The nanobody covered a patch of its target, a YCII-related domain-containing protein from an uncultured Thermomicrobiales bacterium, where a helical face lies beside a short loop and a β-strand. All structures and binding outcomes described here were estimated by computation, and none has been measured.

Target sequence: MVLLMEARPSSRIGQDKEGVIGMALFAVVLEFSNDTERRGEVRPAHRQYLATLLEEGKLQQSGPFTDDTGALLIYDAADIAEVQEILSNDPYTPAGIIVGATIKEWNVVISRLEDKDKRP

Starting nanobody sequence: EVQLVESGGGLVQPGGSLRLSCTASGMFSDIKGLGWYRQAPGNQRELAATILSTGLPIYADSVKGRFTISRDKNTVYLQMNSLKPEDTAVYYCHLLDGRGPGYSEQYWGQGTQVTVSS

Computed backbone of the complex, before any changes:
Amino acid sequence: MVLLMEARPSSRIGQDKEGVIGMALFAVVLEFSNDTERRGEVRPAHRQYLATLLEEGKLQQSGPFTDDTGALLIYDAADIAEVQEILSNDPYTPAGIIVGATIKEWNVVISRLEDKDKRP
Amino acid sequence: EVQLVESGGGLVQPGGSLRLSCTASGMFSDIKGLGWYRQAPGNQRELAATILSTGLPIYADSVKGRFTISRDKNTVYLQMNSLKPEDTAVYYCHLLDGRGPGYSEQYWGQGTQVTVSS
């Protein structure tokens, strides 16, 4: 079988067998609709999508705000156009759950966020 | 080939309004996003507002609440209200065209000048 699968360019730092290309981090603030019942129905698909992004190195962290009005996501992407594509493919988007998004590229200067993979 | 035809720029006083429009035509497959980036003198081009294929609007924080983006098929409109001098820039129509799974191309208009000055 001829392997036709080209590795897509990656913005991951510290990976691995493929060449490392530059990384850009994007902070995305999502606004949710008030239809919490609909959001709950779509949430499993949304979380599976996010799990796929996390595995691919395209998502660094994600979580809803404590007031339940939206979420913060940190994407690792080549540019803002890739973030737009990532958002367009999120199950919450066609379901009408996301009603707004603000995207900011950011430069991490000071950090204390630890690897959540701290297991005994 | 893809063409982006822009209109609606101009000179306006602070607090004024302008409405930009952009029509996409030509050989494109799947509009993933259609909107505007802007570039002020001496700065990098930055997103102002765009609408994704599903109708989700995305705004730069600096324009949220003042700008409203809307789309009718291949035409996108940017209603710019409460304009400030810092909104002065060339506004470029931007199309993100999906060409296949995980494969997109970007297209840019010629730009239209927006100047906010008293």
């Amino acid at each position: 079988m001829v392997l036709l699968m080209e590795a897509r360019p990656s913005s991951r730092i510290g990976q691995d067998k493929e060449g490392v290309i530059g990384m850009a981090l994007f902070a995305v603030v999502l606004e949710f609709s008030n239809d919490t019942e609909r959001r709950g129905e779509v949430r499993p698909a949304h979380r599976q999508y996010l799990a796929t992004l996390l595995e691919e190195g395209k998502l660094q962290q994600s979580g809803p705000f404590t007031d339940d009005t939206g979420a913060l996501l940190i994407y690792d992407a080549a540019d803002i156009a890739e973030v737009q594509e990532i958002l367009s493919n999120d199950p919450y988007t066609p379901a009408g759950i996301i009603v707004g998004a603000t995207i900011k590229e950011w430069n991490v200067v000071i950090s204390r966020l630890e690897d959540k993979d701290k297991r005994p | 080939e893809v063409q982006l035809v822009e209109s609606g720029g101009g000179l306006v006083q602070p607090g004024g309004s302008l409405r930009l429009s952009c029509t996409a035509s030509g050989m494109f497959s799947d509009i993933k996003g259609l909107g505007w980036y802007r570039q002020a003198p001496g700065n990098q081009r930055e997103l102002a507002a765009t609408i994704l294929s599903t109708g989700l609007p995305i705004y730069a924080d600096s324009v949220k609440g003042r700008f409203t983006i809307s789309r009718d098929k291949n035409t996108v409109y940017l209603q710019m209200n409460s304009l400030k001098p810092e909104d002065t820039a060339v506004y470029y129509c931007h199309l993100l065209d999906g060409r296949g799974p995980g494969y997109s191309e970007q297209y840019w208009g010629q730009g239209t000048q927006v100047t906010v000055s008293s």

Residues are numbered sequentially along each chain, not by an antibody scheme. In the starting model, the binder's CDR2 ran from the target's Gln84, Leu87 and Ser88, past Thr93 and Ile98, to the strand at Ala101 and Ile103. CDR3 met the target's Ala81 and Glu85. From the framework, Tyr37 hydrogen-bonded to the target's Gln84, and Lys64 formed a salt bridge with its Glu31.

The first trial put glutamate in place of the binder's Tyr103, in CDR3, and was predicted to be harmless but no help. Both side chains only grazed the target's Glu85, probably too lightly for the new charge to matter. The pose shifted and the binder's Leu96 picked up the target's Gln84, but the starting design was kept.

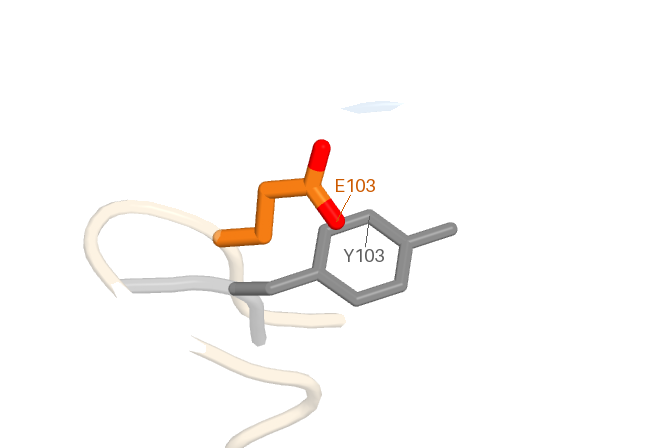
Glutamate in place of Tyr103, with the old side chain gray and the new one orange; target residues, blue in the close-ups, are too distant to be drawn here. In every panel, a dashed line is a polar contact in that particular model; the text follows the consensus of the predictions, so the two can differ.

The second trial, tyrosine in place of the binder's Leu56 in CDR2, was computed to be unfavorable. The leucine had nestled against the target's Thr93, Ile98, Val99 and Gly100, whereas the variant could not be placed with confidence. A rigid ring with a polar tip may fit that largely nonpolar spot poorly.

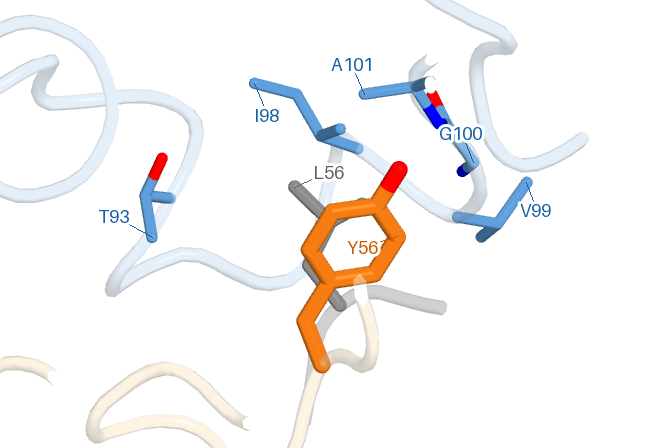
Tyrosine in place of Leu56, with target Thr93 and Ile98 through Ala101.

With tyrosine in place of Leu52, valine in place of Leu56 and lysine in place of Ser104, the third trial's nanobody was expected to be a much weaker binder. Its Leu52 had rested on the target's Gln84, Leu87 and Ser88, and its Ser104 had hydrogen-bonded to Glu85. Lysine might have suited that acid, but three contact sites changed at once and no reliable pose emerged to separate their effects.

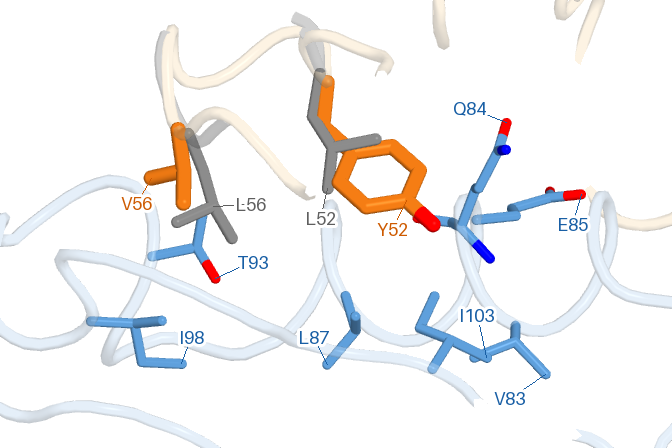
Tyrosine in place of Leu52 and valine in place of Leu56, with target residues including Gln84, Leu87, Thr93 and Ile98.

The fourth trial combined phenylalanine in place of Leu56, phenylalanine in place of Leu96 and valine in place of Tyr103, and it underperformed in silico. The binding mode became uncertain. The two rings may have crowded the sites the binder's leucines had occupied, beside the target's Ile98 and Ala81 respectively.

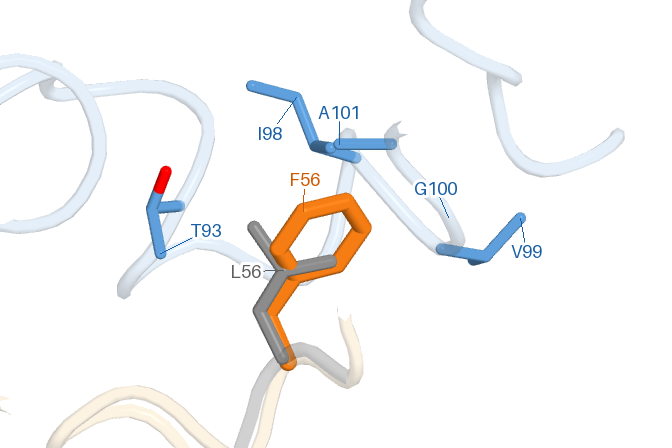
Phenylalanine in place of Leu56, with target Thr93 and Ile98 through Ala101.

In the fifth trial, proline in place of Leu52, glutamate in place of Tyr59 and glutamate in place of Ser104 were together predicted to be very harmful. No dependable pose was found. Proline could have distorted CDR2 over the target's helix, and an acid at binder position 104 could have repelled the target's Glu85. The binder's Tyr59 had only brushed the target's Ala101.

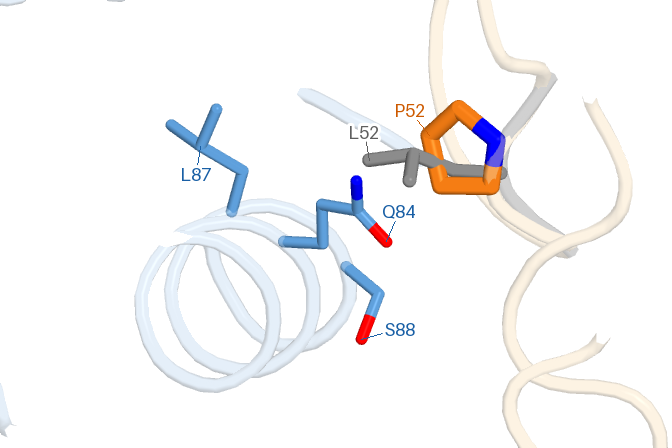
Proline in place of Leu52, with target Gln84, Leu87 and Ser88.

Glutamine in place of the binder's Leu56, alone in the sixth trial, was computed to be unfavorable. It too left the pose unsettled. Glutamine is near leucine in size but polar, so this result and the tyrosine one suggested that the spot by the target's Ile98 and Val99 prefers a moderately sized hydrocarbon.

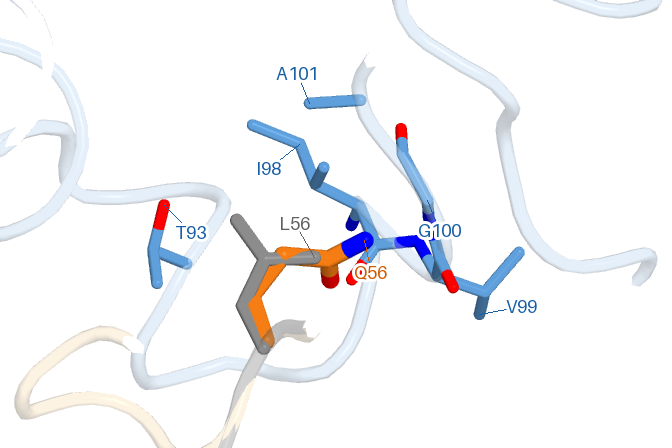
Glutamine in place of Leu56, with target Thr93 and Ile98 through Ala101.

The seventh trial brought tyrosine in place of Lys32, arginine in place of Pro101 and glutamate in place of Gln106, and it outperformed the starting design in silico. In CDR1, Lys32 had hardly reached the target's Ser88 and Asn89. In the shifted pose, the tyrosine lay against Glu85 and Ser88, hydrogen-bonded to Asn89 and made a backbone hydrogen bond with Gln84. In CDR3, where the proline had made no lasting contact, the arginine leaned on the target's Tyr49 and Asn89 and paired with its Glu56. The binder's Leu96 also gained the target's Gln84.

Glu106, however, exchanged packing on the target's Ala81 for a position near the like-charged Asp79. The added contacts presumably outweighed that, though no edit was tested alone. All three were carried forward in the best design so far.

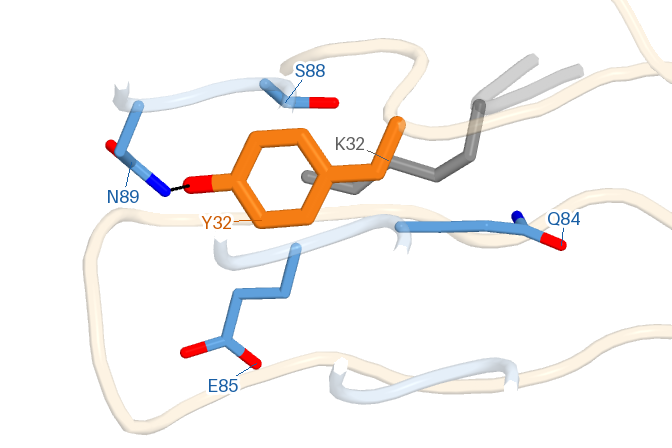
Tyrosine in place of Lys32, with target Gln84, Glu85, Ser88 and Asn89.

The eighth trial tried isoleucine in place of Leu56, isoleucine in place of Pro57 and glycine in place of Leu96, a set computed to be strongly unfavorable. The model gave no trustworthy placement. Glycine removed the side chain covering the target's Ala81 and Gln84, while two β-branched residues may have sat awkwardly where CDR2 passed the target's Val99 and Gly100.

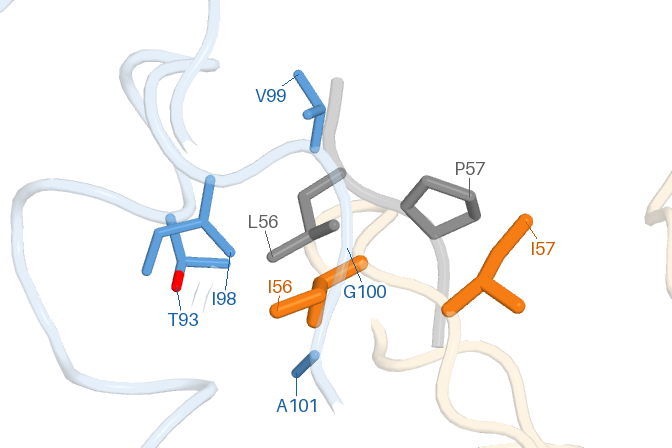
Isoleucine in place of both Leu56 and Pro57, with target Thr93 and Ile98 through Ala101.

For the ninth trial, phenylalanine in place of Leu56 and phenylalanine in place of Tyr103 gave what was expected to be a far weaker binder. Its pose was unresolved. The binder's Tyr103 had been peripheral and had earlier tolerated glutamate, making the ring at position 56 the likelier cause.

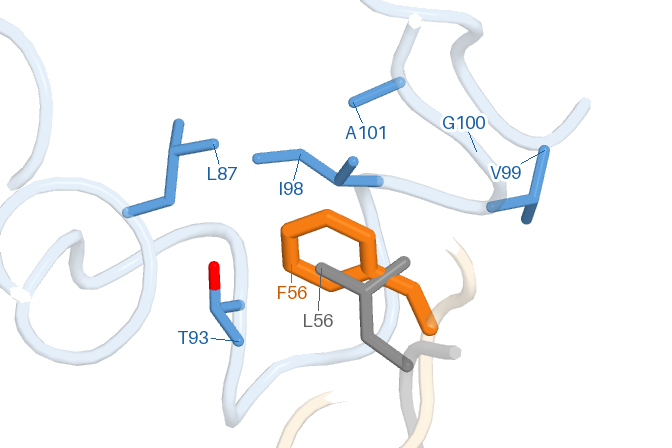
Phenylalanine in place of Leu56, with target Leu87, Thr93 and Ile98 through Ala101.

The tenth trial, lysine in place of Ile31 in CDR1, was predicted to be very helpful. The isoleucine had only skimmed the target's Ser88, whereas the lysine hydrogen-bonded to Asn89, as suits a long, polar side chain on this polar stretch of helix. The binder also shifted. Its Tyr32 lost contacts with the target's Gln84, Glu85 and Ser88, but its Pro57 settled on the target's Gly100, and its Tyr59 gained a backbone-to-backbone hydrogen bond with Ile103. Better seating along the strand may have supplied part of the gain. This became the best design so far.

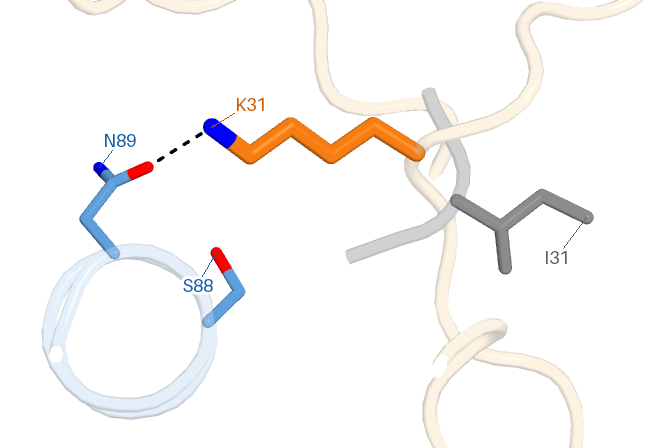
Lysine in place of Ile31, with target Ser88 and Asn89.

Leucine in place of Pro57, valine in place of Ile58 and proline in place of Tyr59 made up the eleventh trial, which underperformed badly in silico. The backbone of the binder's Pro57 had bonded to the target's Ala101, and that of Tyr59 to Ala101 and Ile103, while Ile58 packed against Leu87, Ala101 and Ile103. The variant had no convincing pose. Proline lacks an amide hydrogen, so at position 59 it may have broken this strand-like pairing.

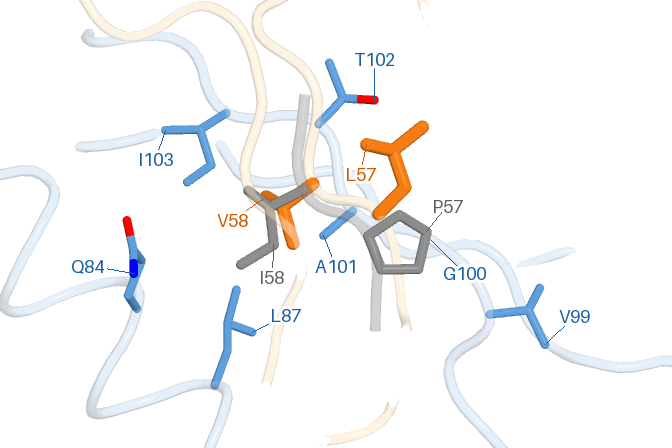
Leucine in place of Pro57 and valine in place of Ile58, with target Gln84, Leu87 and Val99 through Ile103.

The twelfth trial carried threonine in place of Lys31, valine in place of Ile58 and tyrosine in place of Leu96, and was predicted to be very harmful. With the placement uncertain, the causes could only be inferred. Threonine may have fallen short of the target's Asn89, valine may have underfilled the space by Leu87 and Ile103, and tyrosine may have crowded Ala81 and Gln84.

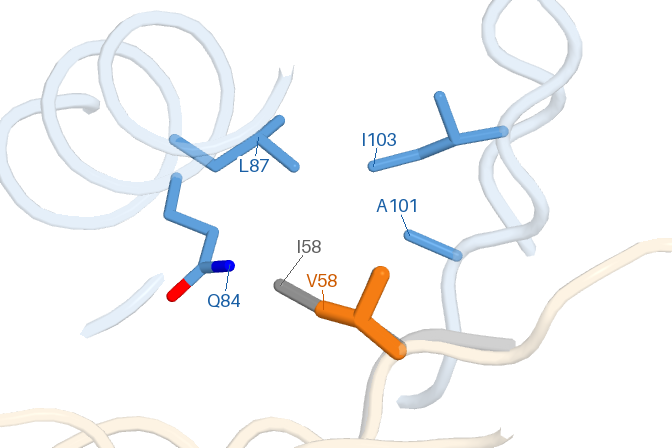
Valine in place of Ile58, with target Gln84, Leu87, Ala101 and Ile103.

In the thirteenth trial, asparagine in place of Leu56 and tryptophan in place of Ile58 were computed to be highly unfavorable. Both of CDR2's aliphatic contacts along the target's loop and strand were replaced, one by a small polar group and one by a bulky ring. Either could explain why no firm pose remained.

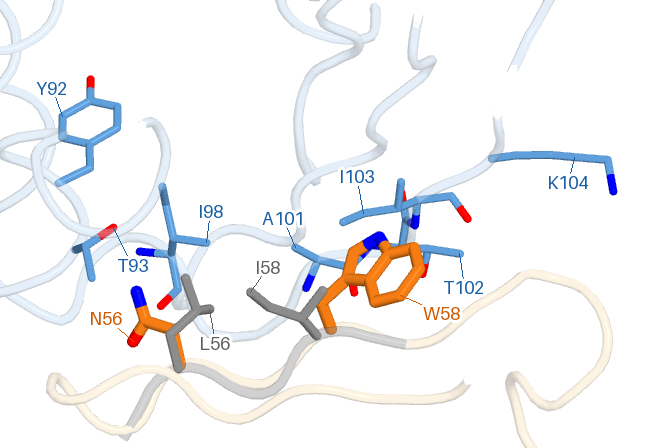
Asparagine in place of Leu56 and tryptophan in place of Ile58, with target residues including Thr93, Ile98, Ala101 and Ile103.

A much weaker binder was expected from the fourteenth trial, with valine in place of Pro57, aspartate in place of Ile58 and lysine in place of the binder's Gly100. The complex could not be modelled reliably. That CDR3 glycine had made no consistent contact, so suspicion fell on CDR2, particularly on the cost of burying a charge against the target's Leu87 and Ile103.

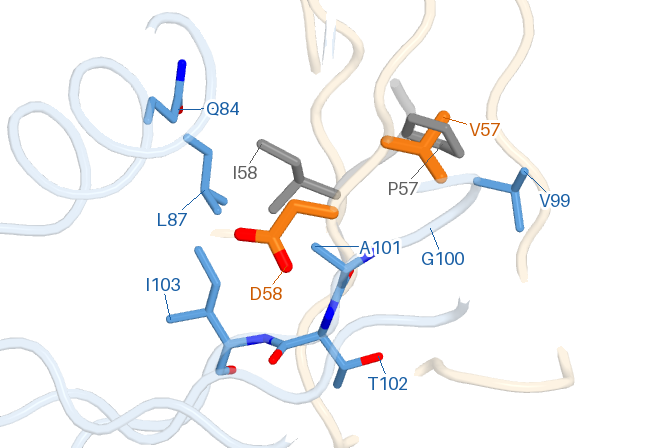
Valine in place of Pro57 and aspartate in place of Ile58, with target Gln84, Leu87 and Val99 through Ile103.

Serine in place of the binder's Gly100, the fifteenth trial, made essentially no difference in silico. Neither residue engaged the target steadily. The pose moved and the binder's Lys64 came to rest on the target's Thr102, but the edit was not kept.

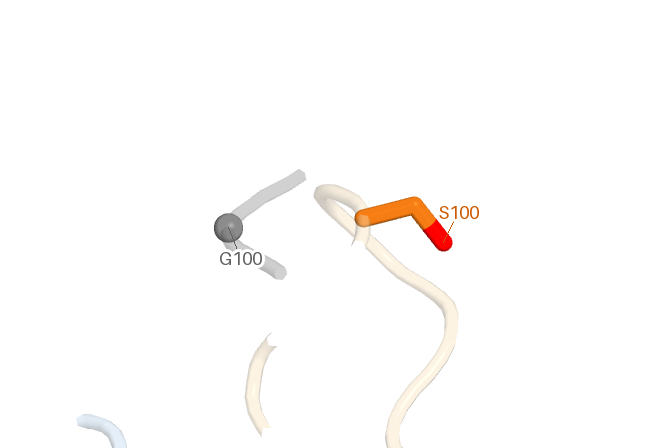
Serine in place of the binder's Gly100, with no target residue near enough to be drawn.

The sixteenth trial, alanine in place of Gly33 and leucine in place of Gly98, was predicted to be helpful. In CDR1, the alanine only grazed the target's Gln84, as the glycine had. In CDR3, the leucine packed against the target's Glu85, where the glycine had offered no steady contact, and as the pose shifted the binder's Tyr37 regained its hydrogen bond to Gln84. The new packing was a plausible contributor, although replacing glycines can also stiffen loops, and the edits were not separated. Both were kept.

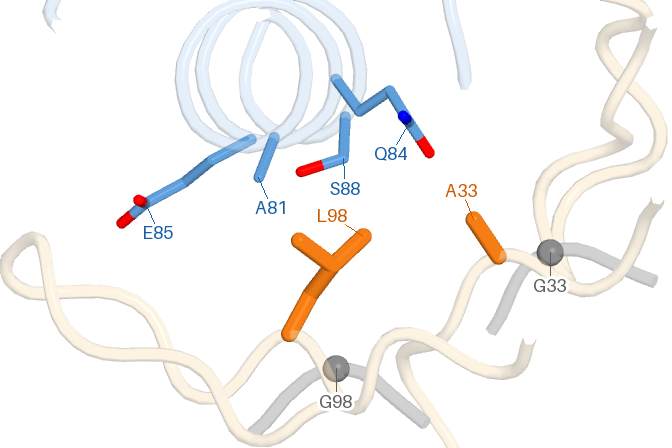
Alanine in place of Gly33 and leucine in place of Gly98, with target Ala81, Gln84, Glu85 and Ser88.

This was the best design overall, with a confidently modelled interface and predicted binding far stronger than at the start. It carried the new Lys31, Tyr32, Ala33, Leu98, Arg101 and Glu106.

Final nanobody sequence: EVQLVESGGGLVQPGGSLRLSCTASGMFSDKYALGWYRQAPGNQRELAATILSTGLPIYADSVKGRFTISRDKNTVYLQMNSLKPEDTAVYYCHLLDLRGRGYSEEYWGQGTQVTVSS

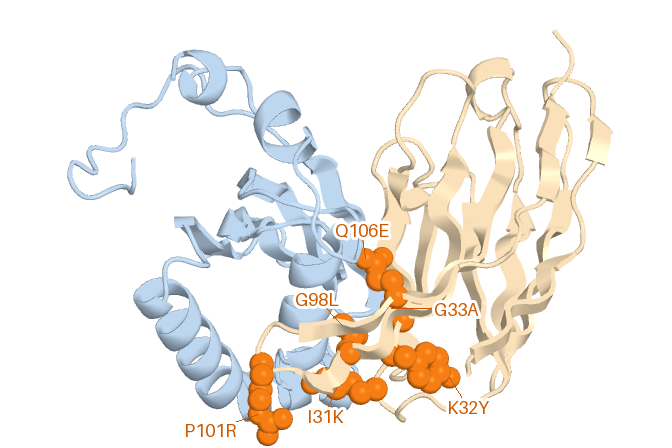
The final complex, with the target pale blue, the binder pale orange and the side chains that differ from the start as orange spheres.

The predictions favored a binder that keeps CDR2 fitted to the target's loop and strand. That meant leucine at binder position 56 against the target's Thr93 and Ile98 through Gly100, isoleucine at 58 against Leu87 and Ile103, and a backbone at 57 and 59 able to pair with Ala101 and Ile103. In the final model, the framework's Asp61 and Lys64 added salt bridges to the target's Lys104 and Glu31.

Along the helix, the predictions favored lysine at binder position 31 for the target's Asn89, the one gain traced to a single edit. Leucines at 52, 96 and 98 covered the target's Ser88, Ala81 and Gln84, and Glu85 respectively, with Tyr37 bonding to Gln84. The case for Tyr32 and the Arg101 side chain was less clear, since their early contacts did not persist, and Arg101 ended up in a backbone hydrogen bond with Glu85. Binder positions 100 and 103 each tolerated a substitution without benefit. The models argued most directly against tyrosine or glutamine at 56 and, from combined edits only, against other replacements at 56 through 59, changes to Leu52, and shrinking or enlarging Leu96.